How does a small helical protein settle onto a surface where lysines, arginines and acidic groups lie among a few hydrophobic side chains? Charges need partners, and nonpolar patches need cover that does not strand a charge away from water. Here the surface belongs to a YdhG-like domain-containing protein from Thalassospira, and the binder is a 65-residue minibinder. All structures and effects on binding below are computed, not measured.

Target sequence: MMPPDFATTDVAAKFATYPDKPRQMLLTLRRWIFEIAGDEASVGTLDESLKWGEPAWRPKSGSGITIRADWKEKSPNQVMVFFDCKTDLIDRTRSLLSADLTCEGNRAIILPIDTPLPEAALKTALGWALTYHRDRKAKAS

Starting binder: NEEESEYERDYRLEERGEELYQAVKRREPLTAEDVEELRELMKYYGGEEVESYEAILARAQSLIQ

Here is the predicted structure of the unmutated complex.
């Protein structure tokens, strides 16, 4: 499935700044985020922007949290996915997906550039983020 | 429930943080209270491990009117 064009020139320009390998990884992550949102009716449309200078995707429906992803010059051998540190998502990822995903601190998944992206595990974690609020509301009722 | 939900609070705070971040990018005047609010919001939504956030906070300090 083809992801949509970038929502703004700012996001497109940010992606253009990345070295080839991290850019391709971030483009793959972007494609999967849109794919998950398109396949899950409760998520739907994403607001794509830069948040704090990082590519960001927020479900307009309110179903989940904002996902951010970036490559940082000071950590050149990895791409990072960030979840809001107030959620338990990084702890959950560390607990349930550690065979495929490495986490740092309480907000980041670390993806080495010399390793293929672990699609199934990543789509699982990204899906948790995109439905986070809906899942919590459903459990509370 | 008439209380602000966790989702609504997170959305509001994310938008406030982005508003302040954009004001810093545009070099708009800030109050000392704006800069303190930005510092607090960075703890939840930014990240201490992101070098660009440190630069943004330093610039914000320089914009205090």
């Amino acid at each position: 499935m083809m992801p949509p064009d970038f929502a703004t020139t700012d996001v497109a320009a940010k992606f253009a700044t990345y070295p080839d390998k991290p850019r391709q990884m971030l483009l793959t992550l972007r494609r999967w985020i849109f794919e998950i949102a398109g396949d899950e009716a409760s998520v739907g449309t994403l607001d794509e922007s830069l948040k704090w200078g990082e590519p960001a995707w927020r479900p307009k429906s309110g179903s989940g949290i904002t996902i951010r992803a970036d490559w940082k010059e000071k950590s050149p051998n990895q791409v990072m996915v960030f979840f809001d540190c107030k959620t338990d998502l990084i702890d959950r990822t560390r607990s349930l997906l550690s065979a495929d995903l490495t986490c740092e601190g309480n907000r980041a998944i670390i993806l080495p550039i010399d390793t293929p992206l672990p699609e199934a595990a990543l789509k699982t974690a990204l899906g948790w983020a995109l439905t986070y609020h809906r899942d919590r509301k459903a459990k509370a009722s | 429930n008439e209380e602000e939900s966790e989702y609504e609070r997170d959305y509001r705070l994310e938008e406030r943080g982005e508003e302040l971040y954009q004001a810093v990018k545009r070099r708009e005047p800030l109050t000392a209270e704006d800069v303190e609010e930005l510092r607090e919001l960075m703890k939840y939504y930014g990240g201490e491990e992101v070098e660009s956030y440190e630069a943004i906070l330093a610039r914000a300090q320089s914009l205090i009117q």

Each mutant is made from the running best, and its substitutions are carried forward only if it takes over that role.

Changing binder Tyr11 to Glu and Tyr21 to Lys, both in helix 1, is computed to be unfavorable. The rings originally rest against target Arg58 and Trp52, respectively, and the mutant cannot be placed reliably on the target. Lost aromatic packing is a plausible cause, at either position or both.

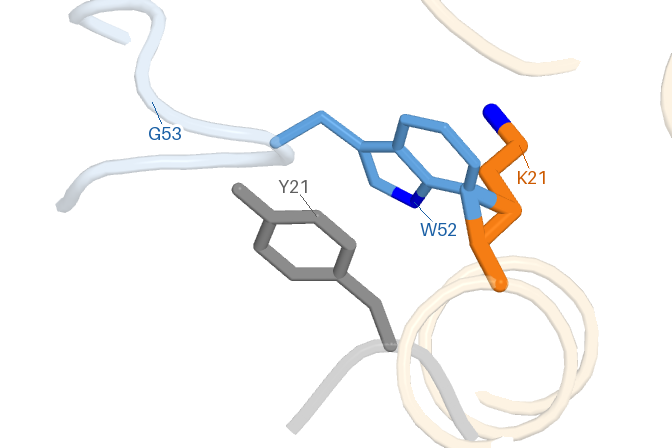
Binder Tyr21 to Lys beside target Trp52 and Gly53, with the old side chain gray, the new one orange and target residues blue. Each close-up shows one of several predicted models, with close polar atoms joined by dashes; some don't hold up in repeat predictions, and the text doesn't count them.

With Asp34 to Glu in helix 2 and Tyr53 to Leu in helix 3, predicted affinity stays about level. Neither position holds a lasting contact with the target before or after, which probably explains the tolerance.

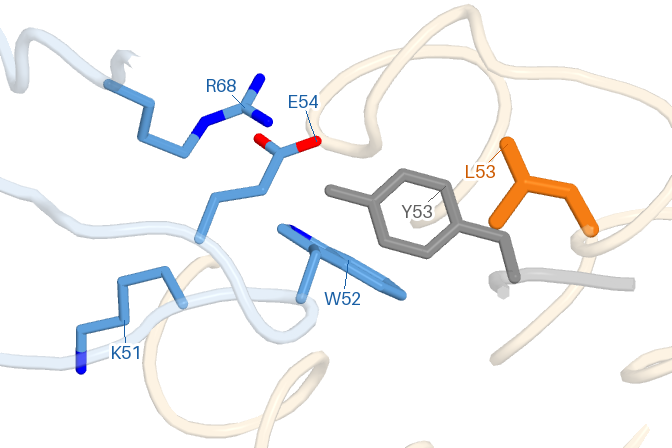
Binder Tyr53 to Leu, shown with target Lys51, Trp52, Glu54 and Arg68.

Arg9 to Glu with Asp10 to Leu, in helix 1, is predicted to be harmless. Binder Asp10 gives up a salt bridge to target Lys86, against which the leucine now packs. Two like-charge pairings also disappear, binder Arg9 with target Lys86 and binder Asp10 with target Asp84, so gains and losses may cancel.

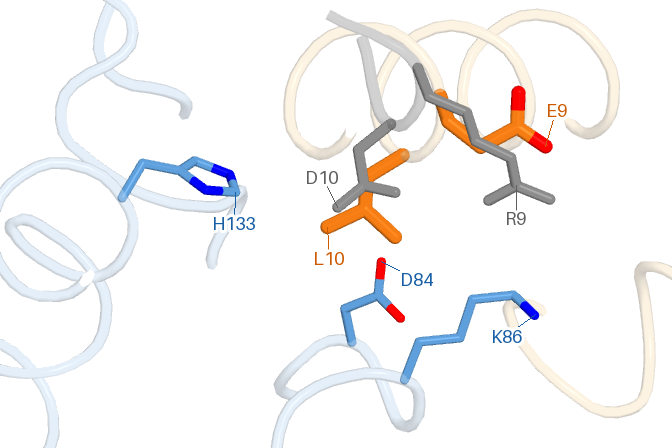
Binder Arg9 to Glu and Asp10 to Leu near target Asp84, Lys86 and His133.

The helix 2 pair Lys43 to Tyr and Tyr44 to Ile is favored by the calculation and becomes the running best. Position 43, previously in glancing contact, now hydrogen bonds through its backbone to target Arg107. Binder Ile44 keeps the packing against target Lys86 and adds a main-chain hydrogen bond with target Cys85. Together they appear to seat the end of the helix more closely.

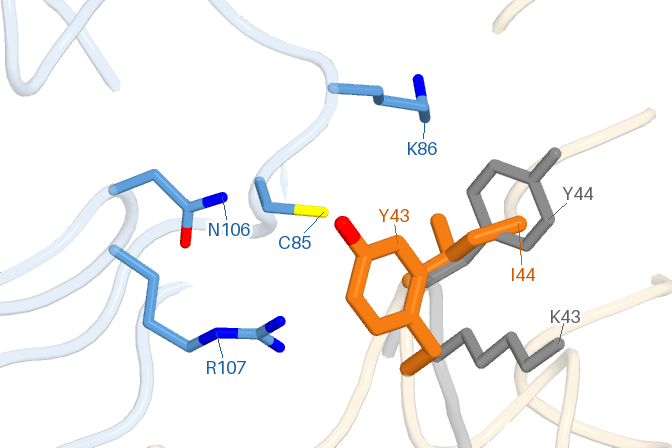
Binder Lys43 to Tyr and Tyr44 to Ile with target Cys85, Lys86, Asn106 and Arg107.

On changing Glu18 to Asp in helix 1 and Leu38 to Lys in helix 2, computed binding goes down sharply. Binder Glu18 had lain along target Lys51 and hydrogen bonded to the backbone of target Trp52, a residue that binder Leu38 helped cover. No dependable complex emerges, so a shortened reach and a charge in a nonpolar patch remain only candidate explanations.

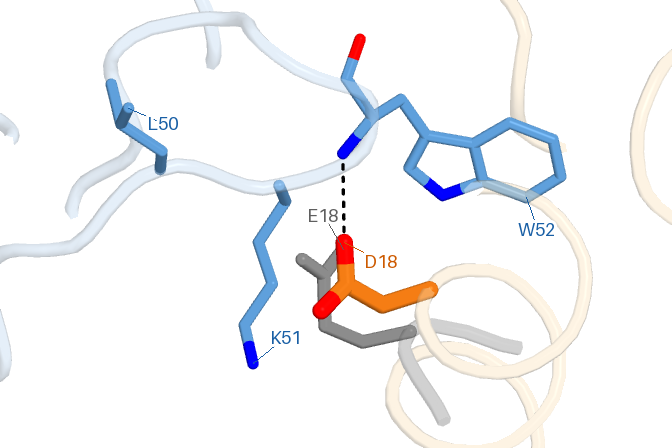
Binder Glu18 to Asp beside target Leu50, Lys51 and Trp52.

Tyr7 to Ala, alone in helix 1, makes predicted affinity rise and gives the new running best. Alanine still meets target Gly62 and His133, but drops the tyrosine's contacts with target Arg58 and Pro59. Lost contacts do not explain a gain, though a small side chain may fit more easily against this loop.

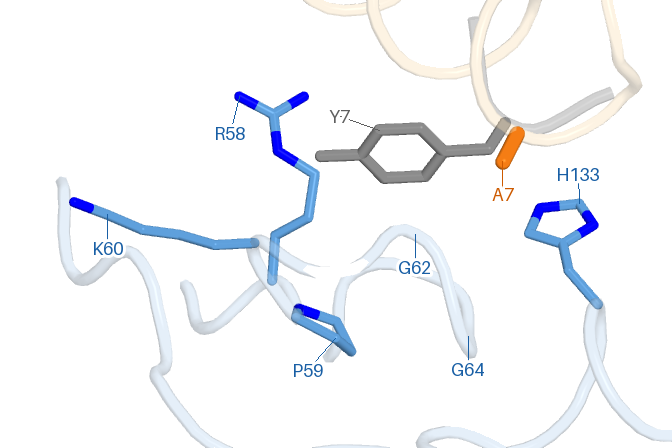
Binder Tyr7 to Ala with target Arg58, Pro59, Gly62 and His133.

Tyr43 to Ile leaves computed binding essentially unchanged. The ring's contact with target Cys85 goes, while the backbone hydrogen bond to target Arg107 survives. An aromatic side chain seems unnecessary here, although the running best keeps its tyrosine.

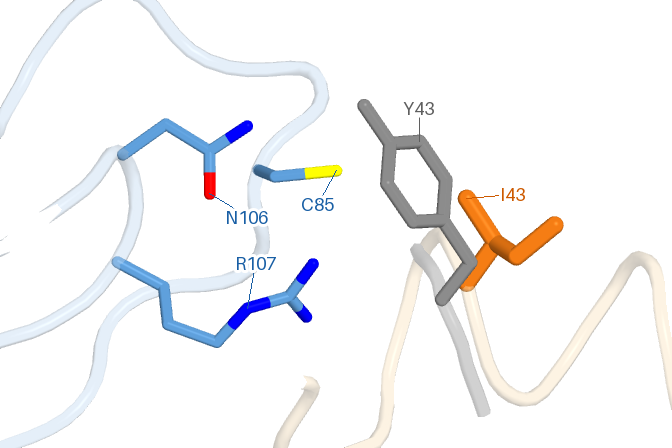
Binder Tyr43 to Ile near target Cys85, Asn106 and Arg107.

Asp10 to Asn with Glu14 to Val is computed to be strongly unfavorable. The asparagine hydrogen bonds to target Asp84, but the salt bridge to target Lys86 is gone. Valine touches target Lys51 and cannot replace the glutamate's salt bridge to target Arg58 or hydrogen bond to target Thr66. Since an earlier mutant tolerated losing binder Asp10, position 14 is the likelier cause.

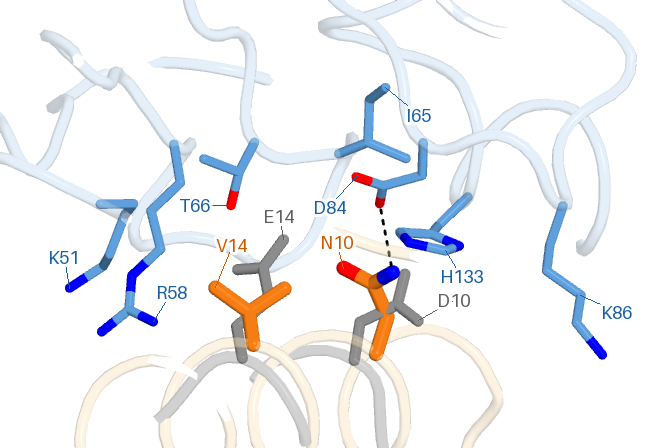
Binder Asp10 to Asn and Glu14 to Val with target Lys51, Arg58, Thr66, Asp84 and Lys86.

For Tyr43 to Phe with Ile44 to Glu, predicted affinity falls. Phenylalanine preserves the backbone bond to target Arg107, whereas glutamate loses the bond to target Cys85 and only grazes that loop. An acid near target Asp84 may be a poor replacement for a hydrophobic side chain, but its effect is not isolated.

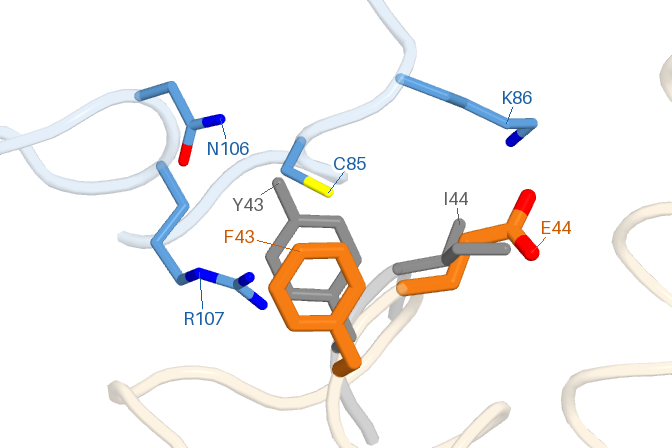
Binder Tyr43 to Phe and Ile44 to Glu beside target Cys85, Lys86, Asn106 and Arg107.

Ile44 to Leu, combined with Glu49 to Thr in the loop after helix 2, is neutral in the calculation. Position 49 has no persistent partner in either form. Leucine, like glutamate, loses the bond to target Cys85 and sits loosely, which suggests that this bond alone does not account for the preceding result.

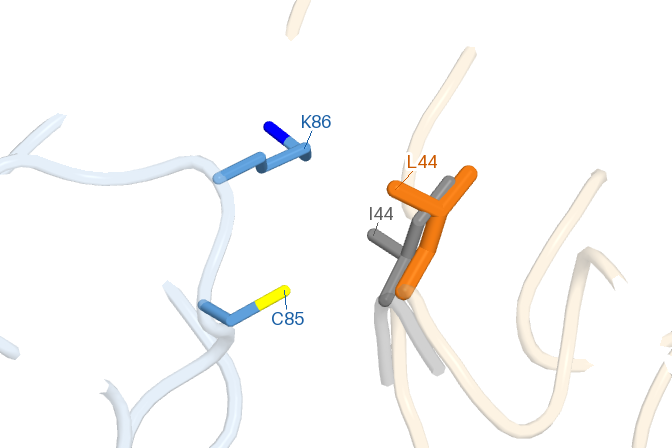
Binder Ile44 to Leu next to target Cys85 and Lys86.

With Glu15 to Asp in helix 1 and Glu48 to Tyr in the loop, computed binding goes up, and this mutant becomes the running best. The shorter acid retains salt bridges to target Lys51 and Arg58. Tyrosine removes a negative charge near target Glu104, keeps the packing against target Met80 and Phe82, and extends it to target Lys72, Arg107 and Ala108. Its backbone also hydrogen bonds to target Glu54 and Lys72. The contacts change most at position 48, but the gain belongs to the pair.

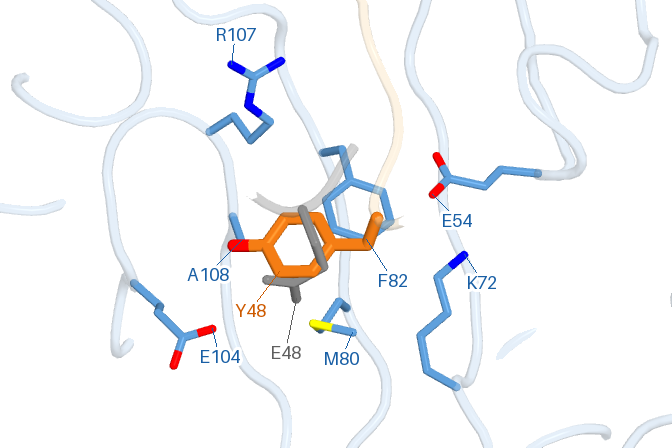
Binder Glu48 to Tyr among target Glu54, Lys72, Met80, Phe82, Glu104 and Arg107.

The loop substitutions Glu3 to Gly and Glu51 to Asp are predicted to be harmless, with no benefit either. Neither site engages the target consistently, with the old residues or the new.

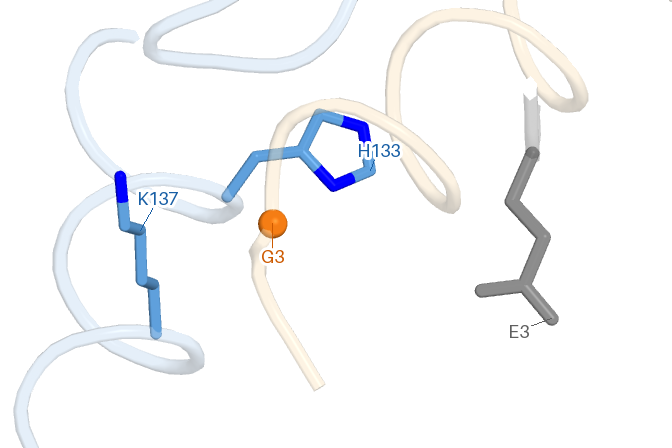
Binder Glu3 to Gly with target His133 and Lys137, the old binder overlaid on the new pose.

When Glu51 to Asp is paired with Ser52 to Gly, predicted affinity rises markedly, making this the running best. Binder Asp51 now forms a salt bridge to target Lys72 despite nearby target Asp70, while position 52 still has no stable partner. Elsewhere, binder Tyr43 gains a hydrogen bond to target Asn106 and binder Tyr45 packs against target Trp52, though binder Tyr48 loses its backbone bonds. Because Asp51 brought no gain in the preceding mutant, the glycine plausibly lets the loop adopt a more useful shape.

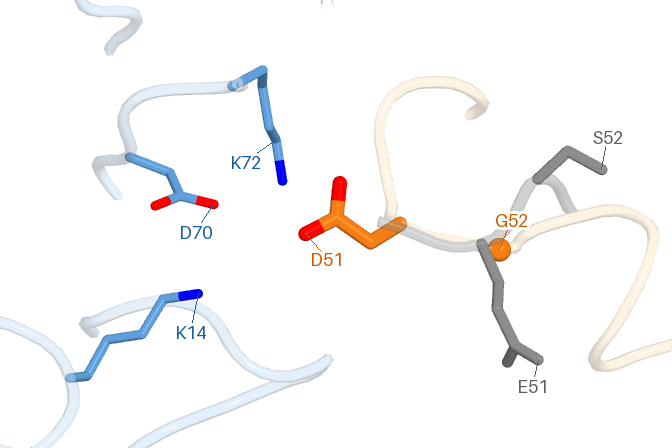
Binder Glu51 to Asp and Ser52 to Gly with target Lys14, Asp70 and Lys72, the old binder overlaid on the new pose.

Met42 to Glu, in helix 2, is heavily disfavored by the calculation. Both side chains lie against target Trp52, but glutamate probably pays to shed water beside the ring, where methionine offers a nonpolar surface. Neighboring binder Tyr43 also loses its contacts with target Cys85 and Asn106.

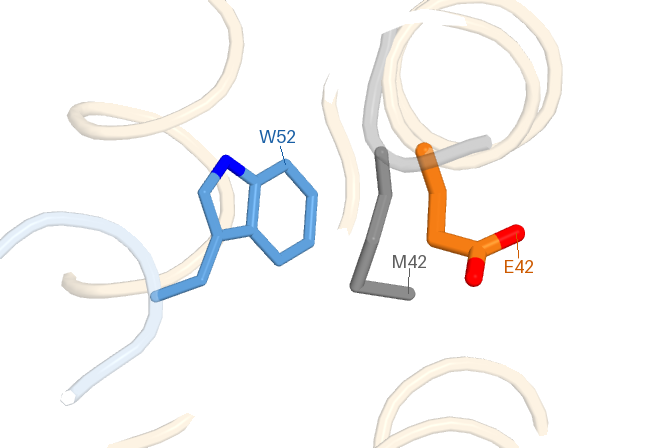
Binder Met42 to Glu against target Trp52.

Asp10 to Ser with Glu49 to Arg is predicted to be harmful. Arginine looks well matched, turning a repulsion with target Glu104 into a salt bridge and adding a hydrogen bond to target Ser75. Serine, however, forfeits the salt bridge to target Lys86 and the hydrogen bond to target His133. Those losses may dominate, though a cost from the arginine cannot be excluded.

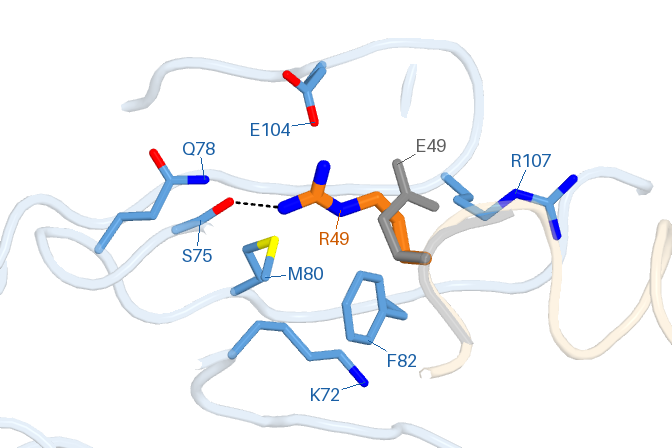
Binder Glu49 to Arg with target Lys72, Ser75, Met80, Phe82 and Glu104.

After Leu41 to Asp and Ile44 to Leu in helix 2, computed binding goes down steeply. Position 41 only brushes target Trp52 in either form, and binder Leu44 loses backbone bonds to target Cys85 and Arg107. Leucine at 44 was tolerated earlier, so suspicion falls on the new charge at 41.

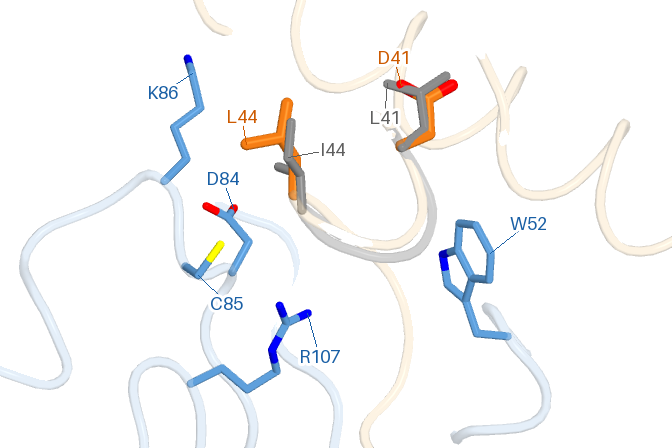
Binder Leu41 to Asp and Ile44 to Leu with target Trp52, Cys85, Lys86 and Arg107.

Glu6 to Leu, early in helix 1, hardly moves predicted affinity. A salt bridge to target Arg136 and a hydrogen bond to target His133 give way to faint contact. These polar links may be worth little because water competes for them.

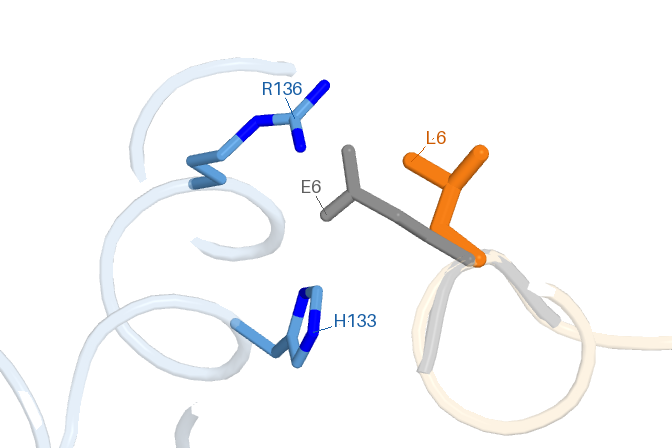
Binder Glu6 to Leu near target His133 and Arg136.

Leu41 to Thr by itself is computed to be very unfavorable. Contact with target Trp52 is marginal before and after, so it does not explain the result. Binder Glu6 and Glu14 lose contacts on the neighboring helix, hinting that leucine supports the arrangement of the helices in a way that smaller, polar residues cannot.

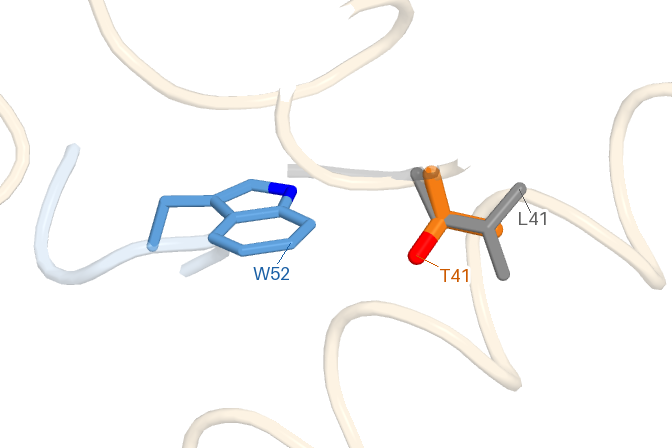
Binder Leu41 to Thr beside target Trp52.

With Glu14 to Ile and Asp15 to Leu, predicted affinity falls a long way. The salt bridges to target Lys51 and Arg58 and the hydrogen bond to target Thr66 vanish, and the binder shifts position. Isoleucine rests against target Lys51 and leucine scarcely reaches it, apparently a poor exchange for charge pairing.

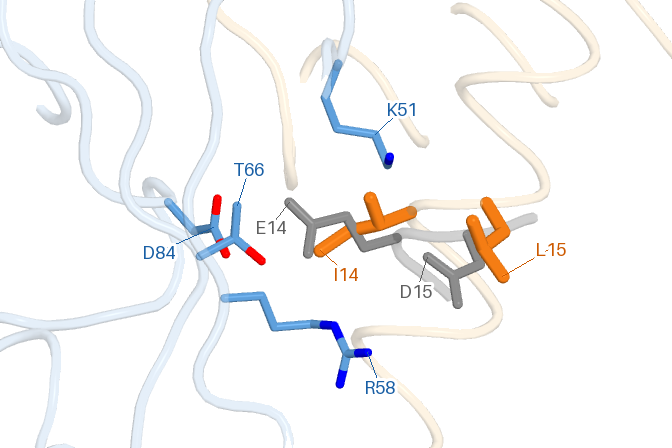
Binder Glu14 to Ile and Asp15 to Leu with target Lys51, Arg58, Thr66 and Asp84.

The overall best carries Tyr7 to Ala, Glu15 to Asp, Lys43 to Tyr, Tyr44 to Ile, Glu48 to Tyr, Glu51 to Asp and Ser52 to Gly. Its interface is modelled with confidence, and its computed binding is far better than that of the starting design.

Final binder: NEEESEAERDYRLEDRGEELYQAVKRREPLTAEDVEELRELMYIYGGYEVDGYEAILARAQSLIQ

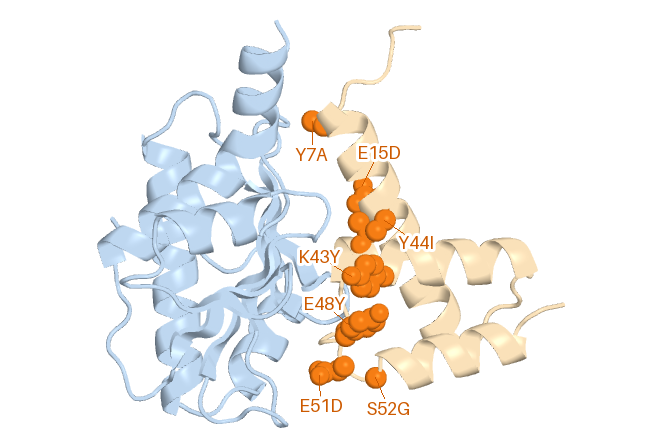
The final complex, with the target pale blue, the binder pale orange and side chains that differ from the start as orange spheres.

The predictions favor a binder that answers target Lys51 and Arg58 with acids at positions 14 and 15, and surrounds target Trp52 with aromatic or nonpolar side chains, here binder Tyr21, Leu38, Met42 and Tyr45. Binder Tyr11 and Glu18 also look worth keeping, though the evidence comes from paired substitutions, and binder Leu41 matters despite its slight contact.

Around that center, the calculation prefers a small residue at binder position 7, hydrophobic residues at 43 and 44 where the backbone meets the target, and a loop carrying Tyr48, Asp51 and Gly52. Binder positions 3, 6, 9, 34 and 53 tolerate the changes tried. The changes to avoid, on these predictions, are charge in the nonpolar patch around target Trp52, a small polar residue at binder position 41, and hydrophobic replacements for the acids facing target Arg58.